Computed binding of an antibody Fv to Cro-like repressor

Target, Cro-like repressor: MCTSQVTFDYCKLRGRIVEKFGSQRAFADALKTSENQVSYKLNNKKKFEDREILHWCELLGIPDRDINLYFFTKSVQNV

Starting antibody Fv, heavy chain followed by light chain, each numbered sequentially from its first residue: VH: EVQLVESGGGLVQPGGSLRLSCAASGFTLSRHYMHWVRQAPGKGLEWVGWIVVRFGVGDYADSVKGRFTISADTSKNTAYLQMNSLRAEDTAVYYCARDGHGLSYWGQGTLVTVSS VL: DIQMTQSPSSLSASVGDRVTITCRASQDIIDDLAWYQQKPGKAPKLLIYSASKLHSGVPSRFSGSGSGTDFTLTISSLQPEDFATYYCQQDMTYEETFGQGTKVEIK

Here is the predicted structure of the unmutated complex.
Amino acid sequence: MCTSQVTFDYCKLRGRIVEKFGSQRAFADALKTSENQVSYKLNNKKKFEDREILHWCELLGIPDRDINLYFFTKSVQNV
Amino acid sequence: EVQLVESGGGLVQPGGSLRLSCAASGFTLSRHYMHWVRQAPGKGLEWVGWIVVRFGVGDYADSVKGRFTISADTSKNTAYLQMNSLRAEDTAVYYCARDGHGLSYWGQGTLVTVSS
Amino acid sequence: DIQMTQSPSSLSASVGDRVTITCRASQDIIDDLAWYQQKPGKAPKLLIYSASKLHSGVPSRFSGSGSGTDFTLTISSLQPEDFATYYCQQDMTYEETFGQGTKVEIK
Repeated sequence: MCTSQVTFDYCKLRGRIVEKFGSQRAFADALKTSENQVSYKLNNKKKFEDREILHWCELLGIPDRDINLYFFTKSVQNV
Repeated sequence: EVQLVESGGGLVQPGGSLRLSCAASGFTLSRHYMHWVRQAPGKGLEWVGWIVVRFGVGDYADSVKGRFTISADTSKNTAYLQMNSLRAEDTAVYYCARDGHGLSYWGQGTLVTVSS
Repeated sequence: DIQMTQSPSSLSASVGDRVTITCRASQDIIDDLAWYQQKPGKAPKLLIYSASKLHSGVPSRFSGSGSGTDFTLTISSLQPEDFATYYCQQDMTYEETFGQGTKVEIK
């Protein structure tokens, strides 16, 4: 049986992190978490929890109307 | 208290359509991820699909992709599962569940029987 | 895709026994593993999330352990109300994948 798994393109989110914090390490420090945990999310290893997205958006200055662009842009190569 | 109540199950012929409802109370549906999970008689749990209600984003298991659609009406605090082109293997009890730390809240389930 | 394999498929045990059920993920899921209990005719109930964290209201005789690919649910002293089927589920990805279930029967 062949199953597919949804993945998301985080290029825009990665760019916003660099723009606002300079690095993933600096952003992880602001989140009070490890760089590995940030990397897990950005590499589609772990899903975002519902309230976690809102917290990231607060730190990154992402308005609600743009959340889909940063967190829910489906990868074009997943079929 | 948090409650989820499924409805809309019944007997349908192969190739038919059915819409299930998942009425939520005790919380605001638009703030959560919602899942549909089904269980064929005497079988295990099978994930059907999910929706991020606030953002209208979701996906489906390969076995139902293209035939089933998950939606929500936030004004009625209700999620829906639209099932089209139904097959005998879709016969199951269908549950809706709220995501959080695991699937902590489930409805009672509604039975869908697909039979000639 | 992440496949979840439970062992055993079924077991019989006496009241008071220590029961262990295992779950293996086809790839590393860190600690994103949940356990559910289901009784006949009822919806599943969450027991454990994040591999080892007890859901509210769950008796302390239930415990979970493991990380990576190998996980265990333990019932330290089986009670008559623990007769049920138990499922593991990976909670790492948005697609929620379940194990095939383990039926616990009381001798």

None of the antibodies described here was made or tested; their structures and their effects on binding are all computed.

The first design carried one change, heavy-chain D99→G, and its predicted effect on binding was neutral, so the starting antibody remained the current lead. D99, in CDR-H3, had formed a salt bridge with the target's K47. Glycine has no side chain to replace it and only grazed the target's D50. In the new model, light-chain D31 formed a salt bridge with the target's K46, which may have made up for the lost charge pair.

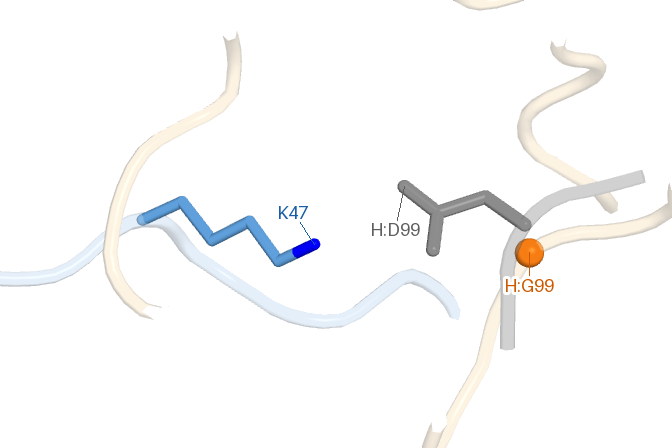
Close-up of heavy-chain D99→G, with the old side chain gray, the new one orange and the target's K47 blue. The close-ups each come from a single predicted structure, whose polar contacts are dashed; the discussion ignores those that don't recur across predictions.

Heavy-chain R31→K, in CDR-H1, left computed binding about where it was, and the current lead stood. Arginine had made only slight contact with the target's D50, and lysine did the same. Both side chains are long and positively charged, so the small effect is probably a matter of like replacing like at the edge of the interface.

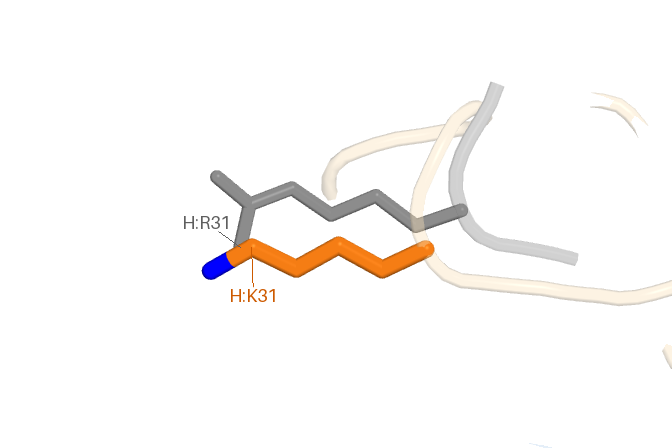
Close-up of heavy-chain R31→K, with no target residue close enough to be drawn.

The next design, light-chain Y94→R, was predicted to bind worse and was not carried forward. Y94, in CDR-L3, had lain against the target's F8 and K47, and its side chain had hydrogen-bonded to the backbone of the target's F48. The arginine could not be placed reliably in the model. A likely reason for the loss is that a positive charge replaced an aromatic ring beside the positively charged K47.

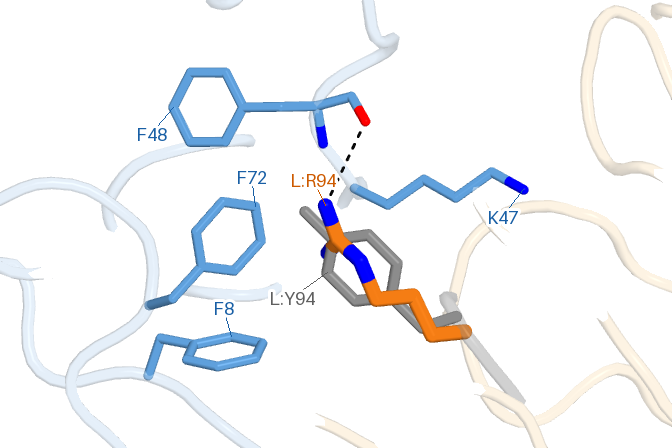
Close-up of light-chain Y94→R, with the target's F8, K47, F48 and F72.

Two changes were then made together, heavy-chain Y33→H + F55→I, and computed binding went down; the current lead was kept. Y33, in CDR-H1, had hydrogen-bonded through its side chain to the backbone of the target's F48 and rested on E49 and D50. F55, in CDR-H2, had covered the target's I67, N68 and F72. Neither replacement settled into a dependable position. Both gave up a larger aromatic side chain, which may explain the loss, but the pair cannot show which change mattered more.

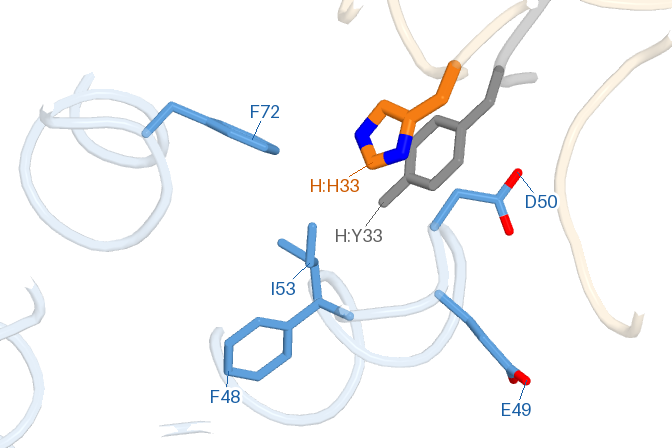
Close-up of heavy-chain Y33→H, with the target's F48, E49, D50, I53 and F72.

Heavy-chain G58→A, in CDR-H2, gave no clear predicted gain or loss, and the current lead was unchanged. The glycine's backbone had hydrogen-bonded to the target's K74, whereas the alanine made only slight contact there. Elsewhere, heavy-chain F55 reached the target's I53, but D99 came near E49, which is also negatively charged. These mixed shifts are at least consistent with a neutral result.

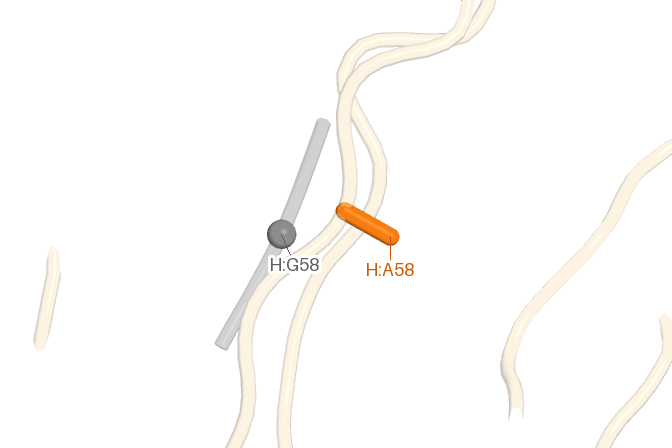
Close-up of heavy-chain G58→A, with no target residue close enough to be drawn.

With heavy-chain D59→N, also in CDR-H2, the predicted effect was positive, and this design became the current lead. D59 had sat against the target's V6, which the asparagine touched only lightly. Removing a negative charge from beside a nonpolar residue may have helped. In the same model, Y33 gained a backbone hydrogen bond to the target's D50 and F55 reached I53 and L54, while V52 lost F72 and light-chain D91 lost its salt bridge with K47.

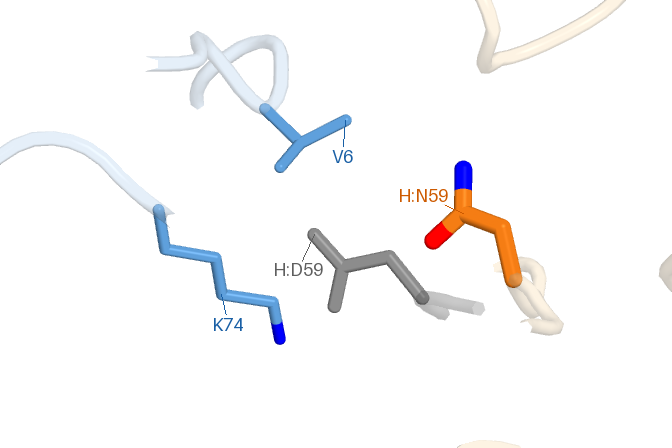
Close-up of heavy-chain D59→N, with the target's V6 and K74.

Light-chain Y94→W was predicted to bind worse than the current lead, which was retained. By this stage Y94 touched the target's V6, F8, K47 and F72, as well as hydrogen-bonding to the F48 backbone. Tryptophan kept most of the packing but lost V6 and that hydrogen bond. Its aromatic surface therefore did not appear to make up for the tyrosine's combination of packing and hydrogen bonding.

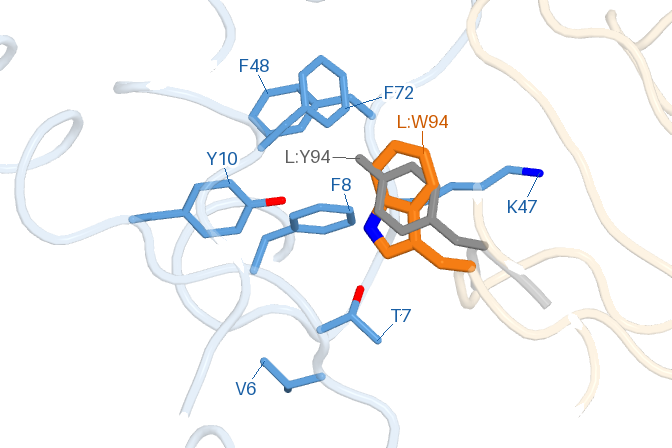
Close-up of light-chain Y94→W, with the target's V6, T7, F8, Y10, K47, F48 and F72.

Computed binding went down with light-chain D32→G, and the change was dropped. D32, in CDR-L1, had paired its negative charge with the target's K46 and also lain against it. The glycine kept no lasting contact with the target. The loss of a charged partner for K46 is the probable cause.

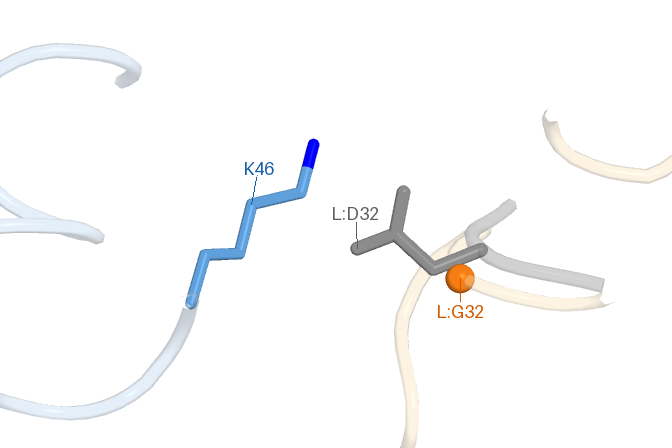
Close-up of light-chain D32→G, with the target's K46.

Heavy-chain Y33→Q had a negative predicted effect, leaving the current lead in place. Tyrosine had combined its side-chain bond to the F48 backbone, its packing on E49 and D50, and a backbone hydrogen bond to D50; glutamine held none of these reliably. Contacts from light-chain I30, D31 and D32 to the target's K46 disappeared too. Glutamine is polar but has no aromatic ring, which suggests that polarity alone was not enough here.

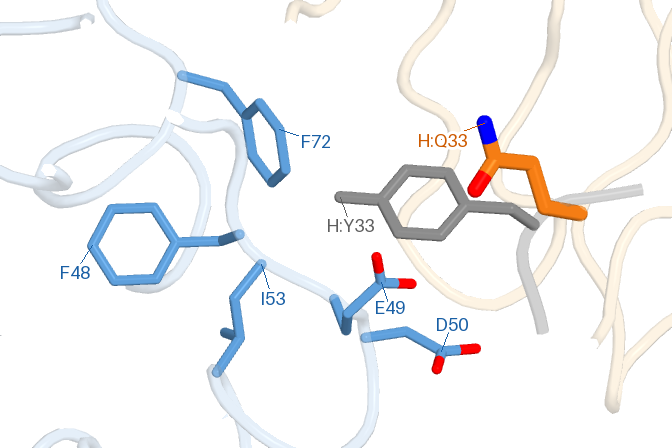
Close-up of heavy-chain Y33→Q, with the target's F48, E49, D50, I53 and F72.

Heavy-chain Y33→R was also predicted to bind worse, and the current lead did not change. Arginine kept a side-chain hydrogen bond to the F48 backbone and formed a salt bridge with the target's D50, yet it also brought its positive charge close to K47. That repulsion, together with the loss of the aromatic ring, may have outweighed the new charge pair. The same light-chain contacts with K46 were lost as with glutamine.

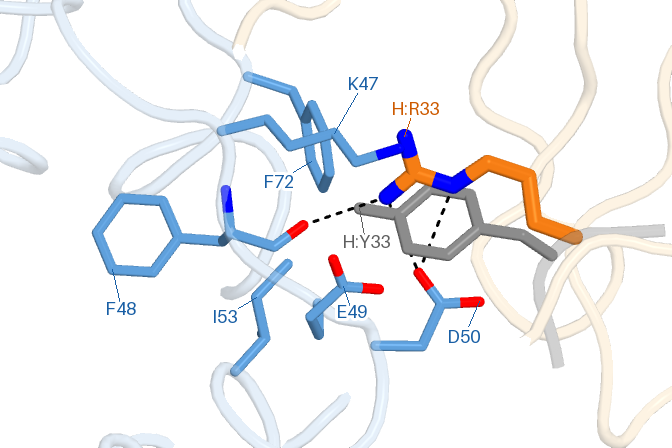
Close-up of heavy-chain Y33→R, with the target's K47, F48, E49, D50, I53 and F72.

A design joining heavy-chain V57→A + light-chain Y94→W was predicted to bind worse, so neither change was kept. The alanine, in CDR-H2, still touched the target's F72, as valine had. The tryptophan again lost V6 and the hydrogen bond to the F48 backbone. Since Y94→W had already lowered computed binding by itself, it may account for the result, but the separate effect of V57→A remained unknown.

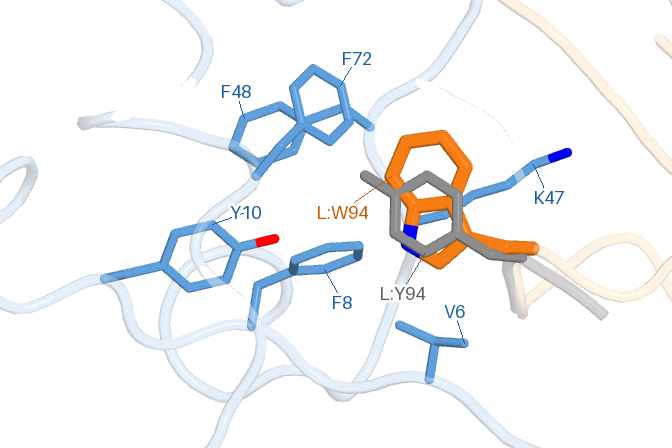
Close-up of light-chain Y94→W, with the target's V6, F8, Y10, K47, F48 and F72.

Heavy-chain Y33→V brought a large drop in computed binding, and the current lead was kept. Valine could not be placed with confidence, and the tyrosine's contacts with F48, E49 and D50 were no longer seen. Valine is small and nonpolar, so it can supply neither the aromatic surface nor the side-chain hydrogen bond, a plausible reason for so large a loss.

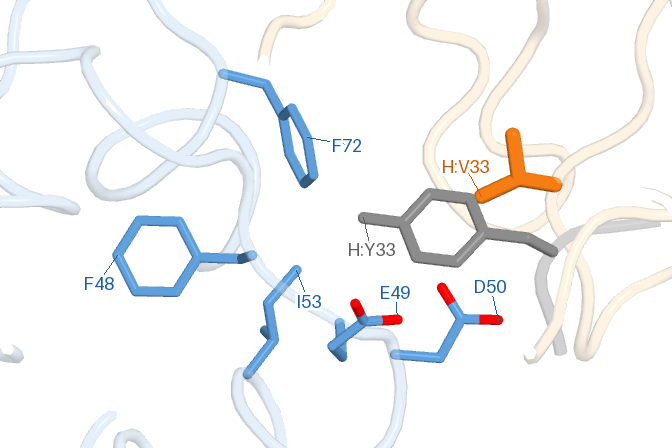
Close-up of heavy-chain Y33→V, with the target's F48, E49, D50, I53 and F72.

Heavy-chain G56→R was predicted to bind better and became the current lead. G56, in CDR-H2, had only skimmed the target's N68; the arginine's backbone formed a hydrogen bond to that residue. No target contact was recorded for the arginine's side chain, so the contacts do not fully explain why arginine in particular should help.

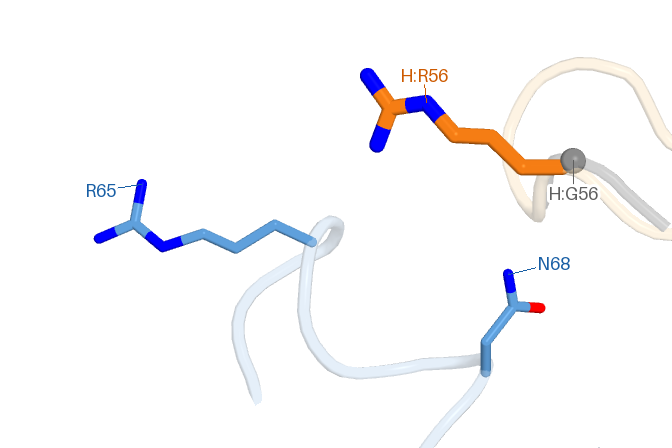
Close-up of heavy-chain G56→R, with the target's R65 and N68.

The combination heavy-chain V57→A + light-chain I30→F had a positive predicted effect, and both changes passed into the current lead. A57 stayed against the target's F72, and heavy-chain W50 now met F72 as well. In CDR-L1, phenylalanine covered the same target residues as isoleucine had: Y40, K45 and K46. Its larger, aromatic surface may suit Y40, but the gain belongs to the pair and cannot be assigned to either change. Light-chain D31 lost its salt bridge with K46, so the improvement was not a simple sum of added contacts.

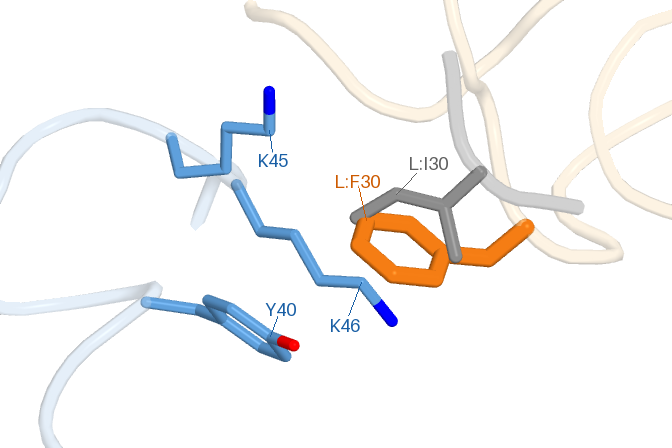
Close-up of light-chain I30→F, with the target's Y40, K45 and K46.

Heavy-chain Y33→F + light-chain Y94→W was predicted to bind worse, and the current lead stood. F33 still lay against the target's D50 but lost the hydrogen bond to the F48 backbone, as phenylalanine has no hydroxyl group. W94 lost its own bond to that backbone, and light-chain E95 let go of Q5 and V6. The loss of both tyrosine hydroxyls is a reasonable explanation, though the share due to Y33→F is not known.

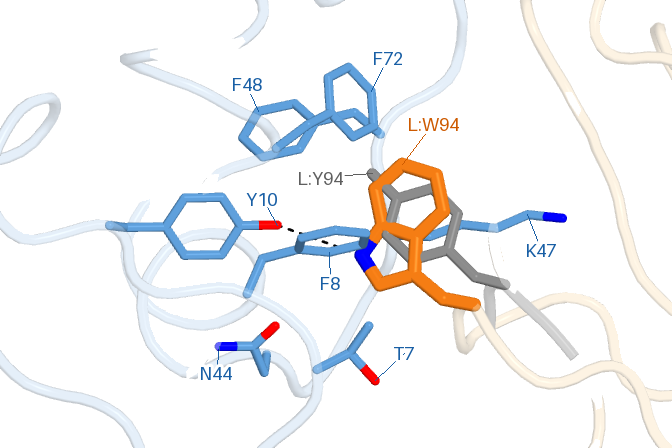
Close-up of light-chain Y94→W, with the target's T7, F8, Y10, N44, K47, F48 and F72.

Heavy-chain N59→L raised computed binding, and the change was adopted. The asparagine had barely met the target's V6, whereas leucine lay firmly against it. One nonpolar side chain covering another is the likely benefit, even though light-chain Y94 no longer touched V6.

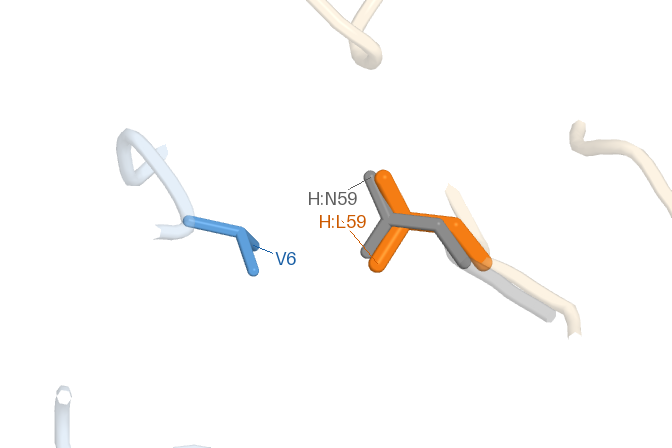
Close-up of heavy-chain N59→L, with the target's V6.

This last design was the best overall, with a large predicted improvement over the starting antibody. It carried heavy-chain G56→R, V57→A and D59→L, and light-chain I30→F.

Final antibody Fv, heavy chain followed by light chain: VH: EVQLVESGGGLVQPGGSLRLSCAASGFTLSRHYMHWVRQAPGKGLEWVGWIVVRFRAGLYADSVKGRFTISADTSKNTAYLQMNSLRAEDTAVYYCARDGHGLSYWGQGTLVTVSS VL: DIQMTQSPSSLSASVGDRVTITCRASQDIFDDLAWYQQKPGKAPKLLIYSASKLHSGVPSRFSGSGSGTDFTLTISSLQPEDFATYYCQQDMTYEETFGQGTKVEIK

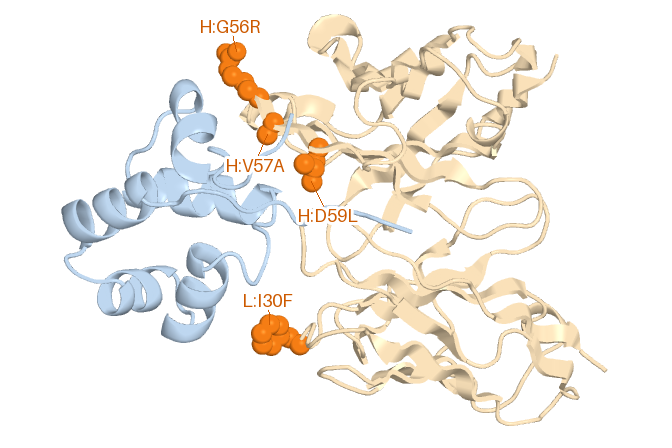
The whole final complex, with the target pale blue, the binder pale orange and the side chains that differ from the start shown as orange spheres.

Taken together, the predictions favor a binder that keeps tyrosine at heavy-chain 33 and light-chain 94, where an aromatic side chain can both pack and hydrogen-bond to the backbone of the target's F48. Every replacement modelled at either position lowered computed binding, although histidine and phenylalanine at 33 were seen only alongside other changes. Arginine was unfavorable at both, so added positive charge near K47 is best avoided. Light-chain 32 favored an acid facing K46, but heavy-chain D99 appeared dispensable despite its salt bridge with K47; not every charge pair carried equal weight. Heavy-chain 59 favored a nonpolar side chain against V6, with aspartate the weakest of the three residues modelled there. Arginine at heavy-chain 56 was favored for reasons only partly visible. Phenylalanine at light-chain 30 and alanine at heavy-chain 57 were favorable as a pair, with their separate merits unresolved. Heavy-chain F55, which in the final model covered the target's I53, L54, I67 and F72, probably merits keeping as a large nonpolar residue, but its only replacement came together with a change at Y33.